Client: The site is a mostly helical surface where lysines and arginines sit beside aromatic and aliphatic side chains. How does a binder cope with both positive charge and greasy surface?

Consultant: That is the problem posed by this RelE/ParE family plasmid stabilization protein from Capnocytophaga. All structures and binding outcomes here come from models, and none is measured.

Client: The target sequence is: MEIIWSKGAIRSLNATLKYWIKHNKSDAYSKKLYKMVSDELSNLSEKIESKVLVPFFEPDKILIDKKYSIFYKVNWENNELLIVRFWDNRRNPANLKLKIKEL

The starting nanobody is: QVQLQESGGGLVQAGGSLRLSCAASGSTKIFYMMDWDRQAPGKQRELVATITEEGFAFYADSVKGRFTISRDNAKNTVYLQMNSLKPEDTAVYYCNAEEDGDYGYGPEYWGQGTQVTVSS

The predicted pose of the binder on its target:
Amino acid sequence: MEIIWSKGAIRSLNATLKYWIKHNKSDAYSKKLYKMVSDELSNLSEKIESKVLVPFFEPDKILIDKKYSIFYKVNWENNELLIVRFWDNRRNPANLKLKIKEL
Amino acid sequence: QVQLQESGGGLVQAGGSLRLSCAASGSTKIFYMMDWDRQAPGKQRELVATITEEGFAFYADSVKGRFTISRDNAKNTVYLQMNSLKPEDTAVYYCNAEEDGDYGYGPEYWGQGTQVTVSS
């Protein structure tokens, strides 16, 4: 199924990628995280399309490396997987707001 | 004042290639993100590709493997190399640039668009 990135999801992921580059003075972890996210989204897309995974919530989420959540929505009519937000689970959950323009 | 200027659009046969460019003027800052969006007649504008300041790229699946986004931070310019073009790629292509801002929501700027027409 087609993976569609919202700009909000790209912004939130990029904030984390930049953070680790700055603190580590190296892009090695950020490259690894970027690949891990890409691989997990491909796996998620396959599982949803084959009905191995049926999302219950809208948006629903998956965990990445036990530390991060990716929030997503499925458009079954168009066979689309919309990536809504990337979130560091160590942050205060009260600050997690899914803005309408991210969709 | 920031101004975005797209170029490189035109008419091309299916299977052909085009390279779009978008130069930003009026800013000395490196943009946080730069994108290409497109809008076909009677359709909503859609995100085609995004590239971050650090060079991480994101693509719509419909163009993945055919299109490549790149940027030259020294020139404040973003490029879209479009290969294996299909009639479905026919649209006005818009450049977008976003400055870094509080909570990752800085000012956004849009170009006027460049027409890409792919004939069968």
């Amino acid at each position: 199924m087609e993976i569609i990135w919202s700009k909000g999801a790209i912004r939130s992921l990029n904030a984390t990628l930049k953070y680790w580059i700055k603190h580590n003075k190296s892009d090695a972890y950020s490259k690894k995280l970027y690949k891990m996210v890409s691989d997990e989204l491909s796996n998620l897309s396959e599982k949803i399309e084959s009905k191995v995974l049926v999302p219950f919530f809208e948006p629903d989420k998956i965990l990445i490396d036990k530390k991060y959540s990716i929030f997503y929505k499925v458009n079954w009519e168009n066979n689309e997987l919309l990536i809504v937000r990337f979130w560091d689970n160590r942050r205060n959950p009260a600050n997690l707001k899914l803005k309408i323009k991210e969709l | 004042q920031v101004q975005l200027q797209e170029s490189g659009g035109g008419l091309v046969q299916a299977g052909g290639s085009l390279r779009l460019s978008c130069a930003a003027s009026g800013s000395t800052k490196i943009f946080y993100m730069m994108d290409w969006d497109r809008q076909a007649p009677g359709k909503q504008r859609e995100l085609v590709a995004t590239i971050t300041e650090e060079g991480f790229a994101f693509y719509a699946d419909s163009v993945k493997g055919r299109f490549t986004i790149s940027r030259d931070n020294a020139k404040n310019t973003v490029y879209l190399q479009m290969n294996s073009l299909k009639p479905e790629d026919t649209a006005v292509y818009y450049c977008n640039a976003e400055e870094d801002g509080d909570y990752g929501y800085g000012p956004e700027y849009w170009g006027q668009g460049t027409q890409v027409t792919v004939s069968s």

Numbering is sequential along each chain, with no antibody scheme. What about editing the binder with M33E and F56N?

Consultant: M33 in CDR1 rests against target R11, and F56 in CDR2 against target L17, I21, S30, K31 and Y34. The pair is predicted to destabilize the complex severely, leaving no reliable pose. A small amide probably cannot replace the ring's broad nonpolar surface, though M33E may contribute.

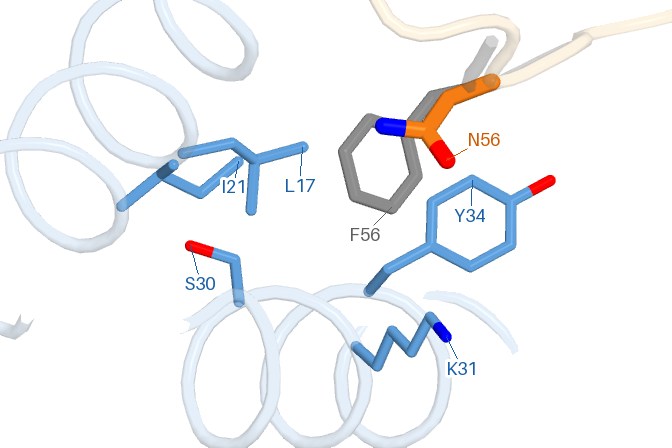
F56N laid onto the earlier pose near target L17, I21 and Y34, with the old side chain gray, the new one orange and target residues blue. Dashes in these pictures mark polar contacts in a single prediction; some don't hold up in repeat predictions, and the text doesn't count them.

Client: And A57T with F58L?

Consultant: Both lie in CDR2. The A57 backbone hydrogen-bonds to target Y34, while F58 nestles among target W5, I10, L13 and Y34. This candidate ranks far lower, with no trustworthy placement. Leucine may underfill that hydrophobic patch, but the edits cannot be separated here.

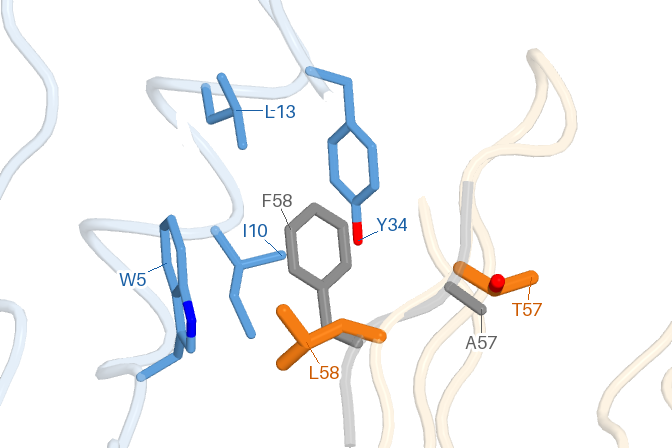
F58L and A57T beside target W5, I10, L13 and Y34.

Client: What happens with E53D and E98D?

Consultant: E53 in CDR2 forms a salt bridge with target K18, and E98 in CDR3 lies along target R11 and pairs with its charge. The modelled interaction gets weaker, and the pose becomes uncertain. Aspartate keeps the charge but is a methylene shorter, so reach may matter at one or both positions.

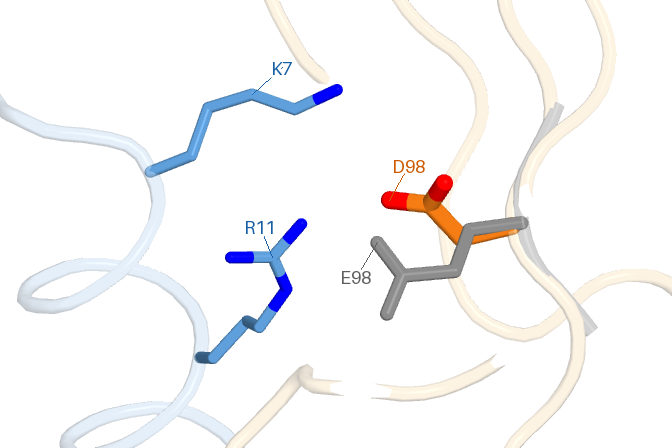
E98D laid onto the earlier pose near target K7 and R11.

Client: How about F56M and E98F?

Consultant: F56 covers the patch around target L17 and Y34, and E98 pairs with target R11. The modelled interface deteriorates sharply, and no dependable pose emerges. Losing a flat ring, a salt bridge or both could explain it.

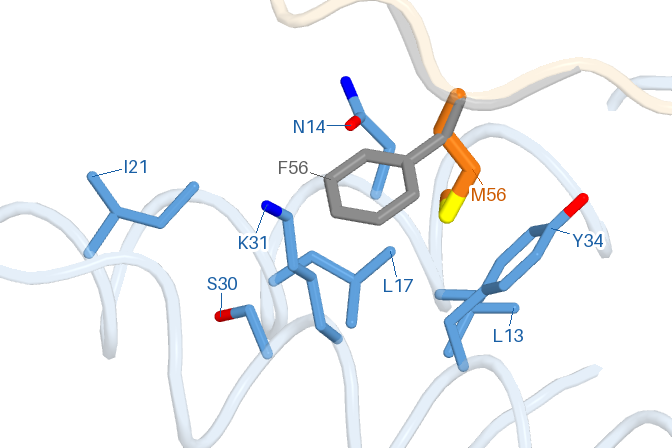
F56M laid onto the earlier pose near target L17, I21, K31 and Y34.

Client: Suppose F58I comes with E98D?

Consultant: These replace the ring beside target W5 and the glutamate on target R11. They are predicted to be strongly deleterious, with the binder's position unresolved. Branched isoleucine may fit an aromatic's space poorly, although E98D also appears in an earlier losing pair.

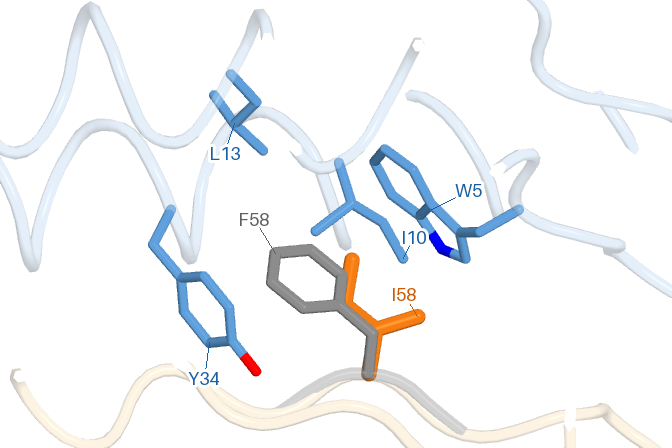
F58I laid onto the earlier pose near target W5, I10, L13 and Y34.

Client: What of F31L with F58L?

Consultant: Binder F31 in CDR1 has no lasting contact with the target, whereas F58 touches target W5, I10, L13 and Y34. The candidate falls far below the incumbent, still the starting design, and lacks a credible pose. Suspicion falls on F58L, though F31 could help shape its own loop.

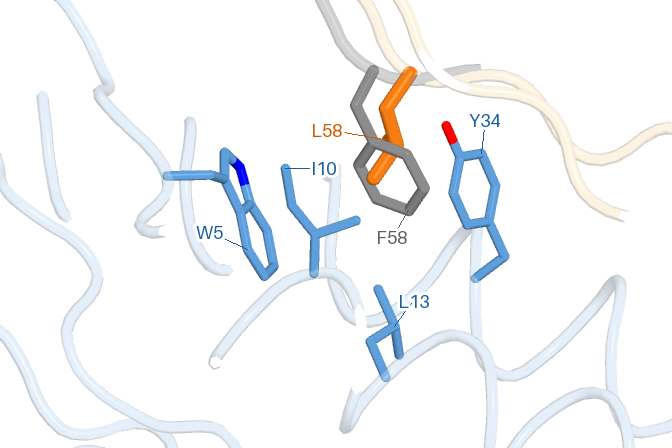
F58L beside target W5, I10, L13 and Y34.

Client: And T52Y with F58V?

Consultant: T52 in CDR2 sits against target N14, near the patch F58 occupies. The modelled interaction gets much weaker, with no convincing arrangement. Tyrosine may crowd target N14, while valine may leave a gap where the ring was.

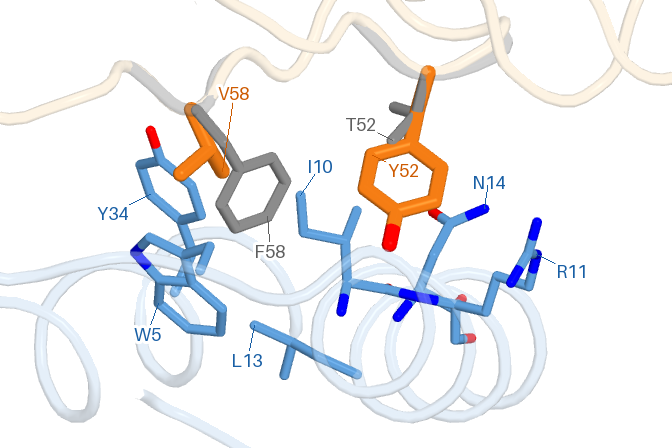
F58V and T52Y laid onto the earlier pose near target W5, I10, N14 and Y34.

Client: What do Y105N and E108Q do?

Consultant: In CDR3, Y105 leans on target R11, K99 and K101, and E108 forms salt bridges with target K7 and R11. The pair is predicted to stabilize the complex and becomes the incumbent. N105 makes no persistent contact, and Q108 only grazes target R11. The contacts do not explain the gain, but those salt bridges appear dispensable.

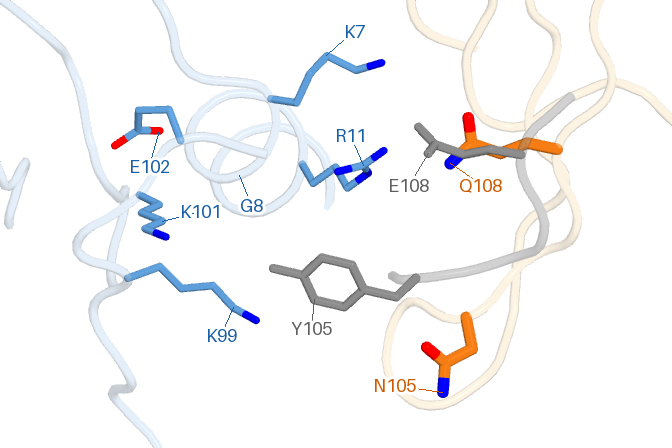
Y105N and E108Q near target K7, R11, K99 and K101.

Client: What about E54F and N105Y?

Consultant: E54 in CDR2 lies against target K18 and I21 in the incumbent, and N105 has no settled partner. The modelled interface improves, so both edits are carried forward. F54 touches the same residues, and a ring plausibly suits isoleucine and lysine's hydrocarbon stem better than a carboxylate does. The restored Y105 contacts target R11 and hydrogen-bonds to target E102, while binder E53 gains packing against target K18. Either edit could supply the benefit.

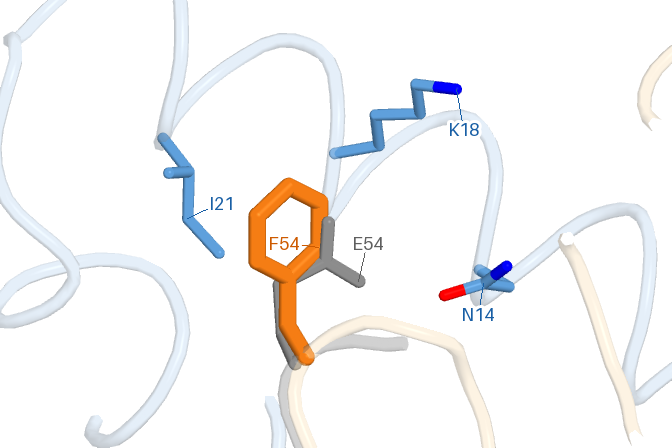
E54F beside target N14, K18 and I21.

Client: How do F58E and Y103D fare?

Consultant: F58 fills the patch by target W5, and Y103 in CDR3 makes a backbone hydrogen bond with target K99. Together the edits are predicted to destabilize the complex greatly, and no firm pose remains. Burying a carboxylate among nonpolar groups is probably costly, whatever Y103D adds.

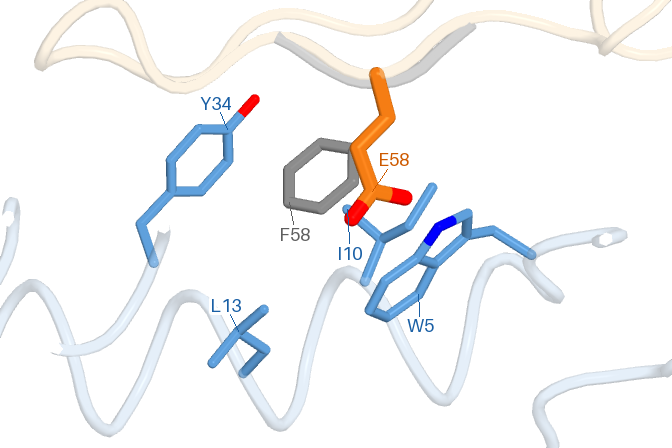
F58E laid onto the earlier pose near target W5, I10, L13 and Y34.

Client: And T52I with A57P?

Consultant: T52 touches target N14, and A57 bonds through its backbone to target Y34. This candidate ranks far lower, although both contacts survive. Binder Y32 trades a hydrogen bond with target N14 for one involving backbone, and binder Y105 loses its bond to target E102 while meeting target K99. Such shifts hardly explain the drop. Proline may strain CDR2, or isoleucine may suit its polar neighbour poorly.

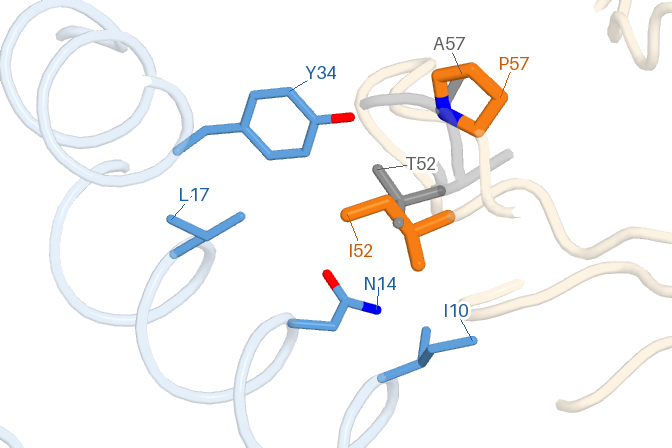
T52I and A57P near target I10, N14, L17 and Y34.

Client: What about Y32N with A57T?

Consultant: Y32 in CDR1 touches and hydrogen-bonds to target N14, and also bonds to the backbone of target R11 and A15. A57 has its backbone link to target Y34. The modelled interaction gets stronger, making this the incumbent. N32 hydrogen-bonds to target N14 and K18, and T57 adds a side-chain bond to target Y34 while keeping the backbone one.

Those well-placed polar groups may outweigh what goes: binder L47 and E53 stop packing against target K7 and K18 respectively, and Y105 loses its bond to target E102. Neither edit earns sole credit, but the result suggests that F58L was the trouble in the earlier A57T pair.

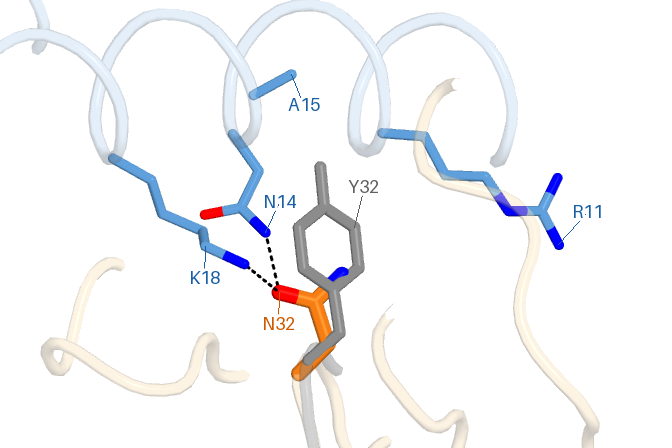
Y32N beside target R11, N14, A15 and K18.

Client: How about D35E and F56W?

Consultant: D35 in CDR1 forms a salt bridge with target K7, and F56 now rests on target L17, S30, K31 and Y34. The pair is predicted to be deleterious. Both new residues keep the same partners, so the contacts offer no clear reason. The larger side chains may simply fit less comfortably.

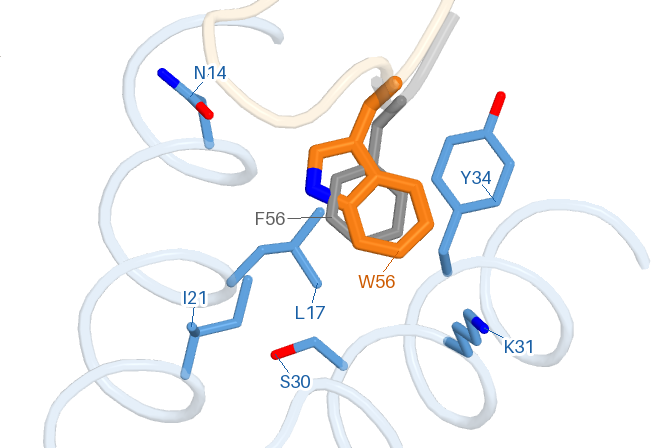
F56W beside target L17, S30, K31 and Y34.

Client: And D35A with N96T?

Consultant: D35 pairs with target K7, which N96 in CDR3 only brushes. The edits are predicted to be about neutral, so the incumbent stays. A35 scarcely reaches that lysine, and binder E98 loses its salt bridge to it, but T96 hydrogen-bonds to it and binder L47 moves against it. The new contacts may offset the lost charge pairs.

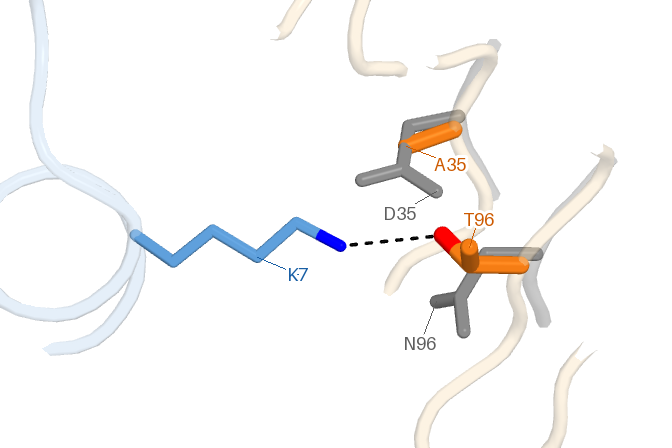
D35A and N96T around target K7.

Client: What happens with T52S and F58V?

Consultant: T52 adjoins target N14, and F58 sits among target W5, I10, L13 and Y34. The modelled interface deteriorates badly, with no secure pose. Valine at 58 now accompanies a large loss whether position 52 grows or shrinks, which points to the missing ring.

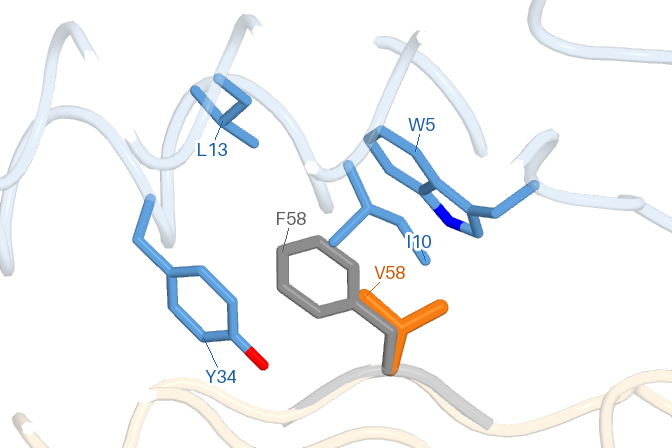
F58V laid onto the earlier pose near target W5, I10, L13 and Y34.

Client: And F54M with F56H?

Consultant: F54 covers target K18 and I21, and F56 spans target L17, S30, K31 and Y34. The candidate ranks far lower. M54 shifts to target N14 and L17, and H56 keeps only target Y34. Binder T57 loses its backbone bond to that tyrosine, and F58 leaves both it and target L13. Framework D61 meets target I4 and nears the like charges of target E2 and E80. The binder seems to slip, perhaps because the two phenyl rings help seat CDR2.

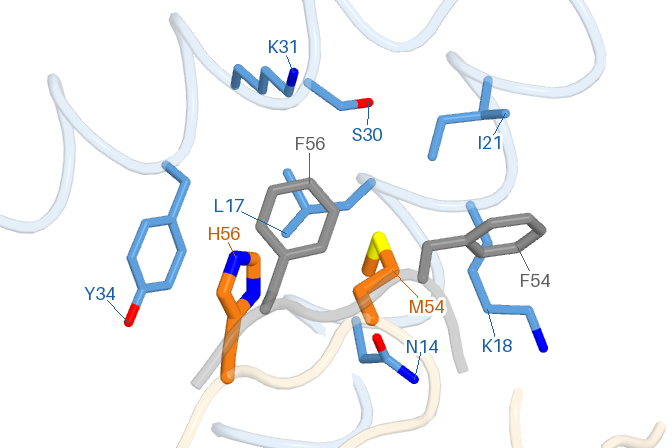
F56H and F54M near target L17, K18, I21 and Y34.

Client: What about D35P and N96Q?

Consultant: Again, D35 has a salt bridge with target K7, and N96 barely reaches it. The modelled interaction is essentially unchanged, and neither edit is kept. P35 lies against the lysine, Q96 hydrogen-bonds to it, and binder D37 gains a salt bridge as E98 loses one. Target K7 appears to accept several arrangements of polar partners.

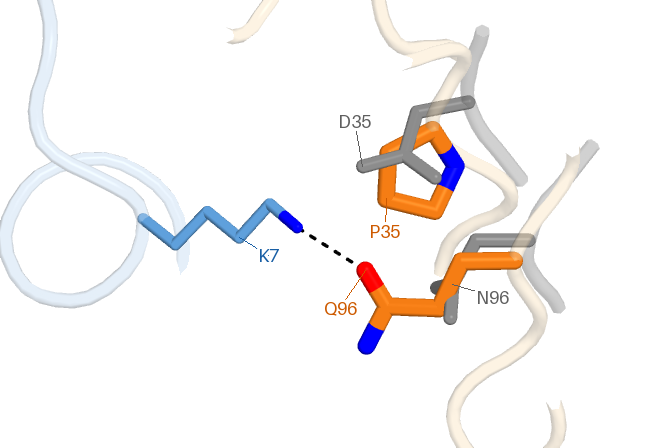
D35P and N96Q around target K7.

Client: Which design comes out best?

Consultant: The one carrying Y32N, E54F, A57T and E108Q, with Y105 restored. It ranks far higher than the start, and its interface is predicted with confidence.

Its sequence is: QVQLQESGGGLVQAGGSLRLSCAASGSTKIFNMMDWDRQAPGKQRELVATITEFGFTFYADSVKGRFTISRDNAKNTVYLQMNSLKPEDTAVYYCNAEEDGDYGYGPQYWGQGTQVTVSS

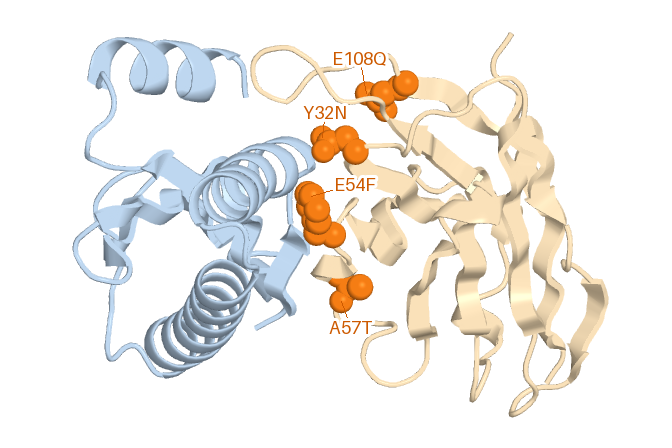
The whole final complex, with the target pale blue, the binder pale orange and side chains that differ from the start as orange spheres.

Client: So what does this target want from a binder?

Consultant: The predictions favor a hydrophobic core supplied by CDR2: F58 against target W5, I10, L13 and Y34, F56 against target L17 and Y34, and F54 over target K18 and I21. Every candidate replacing F56 or F58 ranks lower, though each carries another edit too.

Around that core, they favor small polar groups, with binder N32 bonding to target N14 and K18, T57 bonding to target Y34, and T52 beside target N14. Binder acids meet the positive charges, E53 and D100 at target K18 and E98 at target K7 and R11. M33 and Y105 also lie against target R11, and D61 holds the target strand at I3. More acid is not automatically better: neutral Q108 serves, and D35 seems replaceable when target K7 finds other partners.

The predictions argue against aliphatic or charged replacements at 58, exchanging the ring at 56, shortening E53 and E98 together, and combining isoleucine at 52 with proline at 57.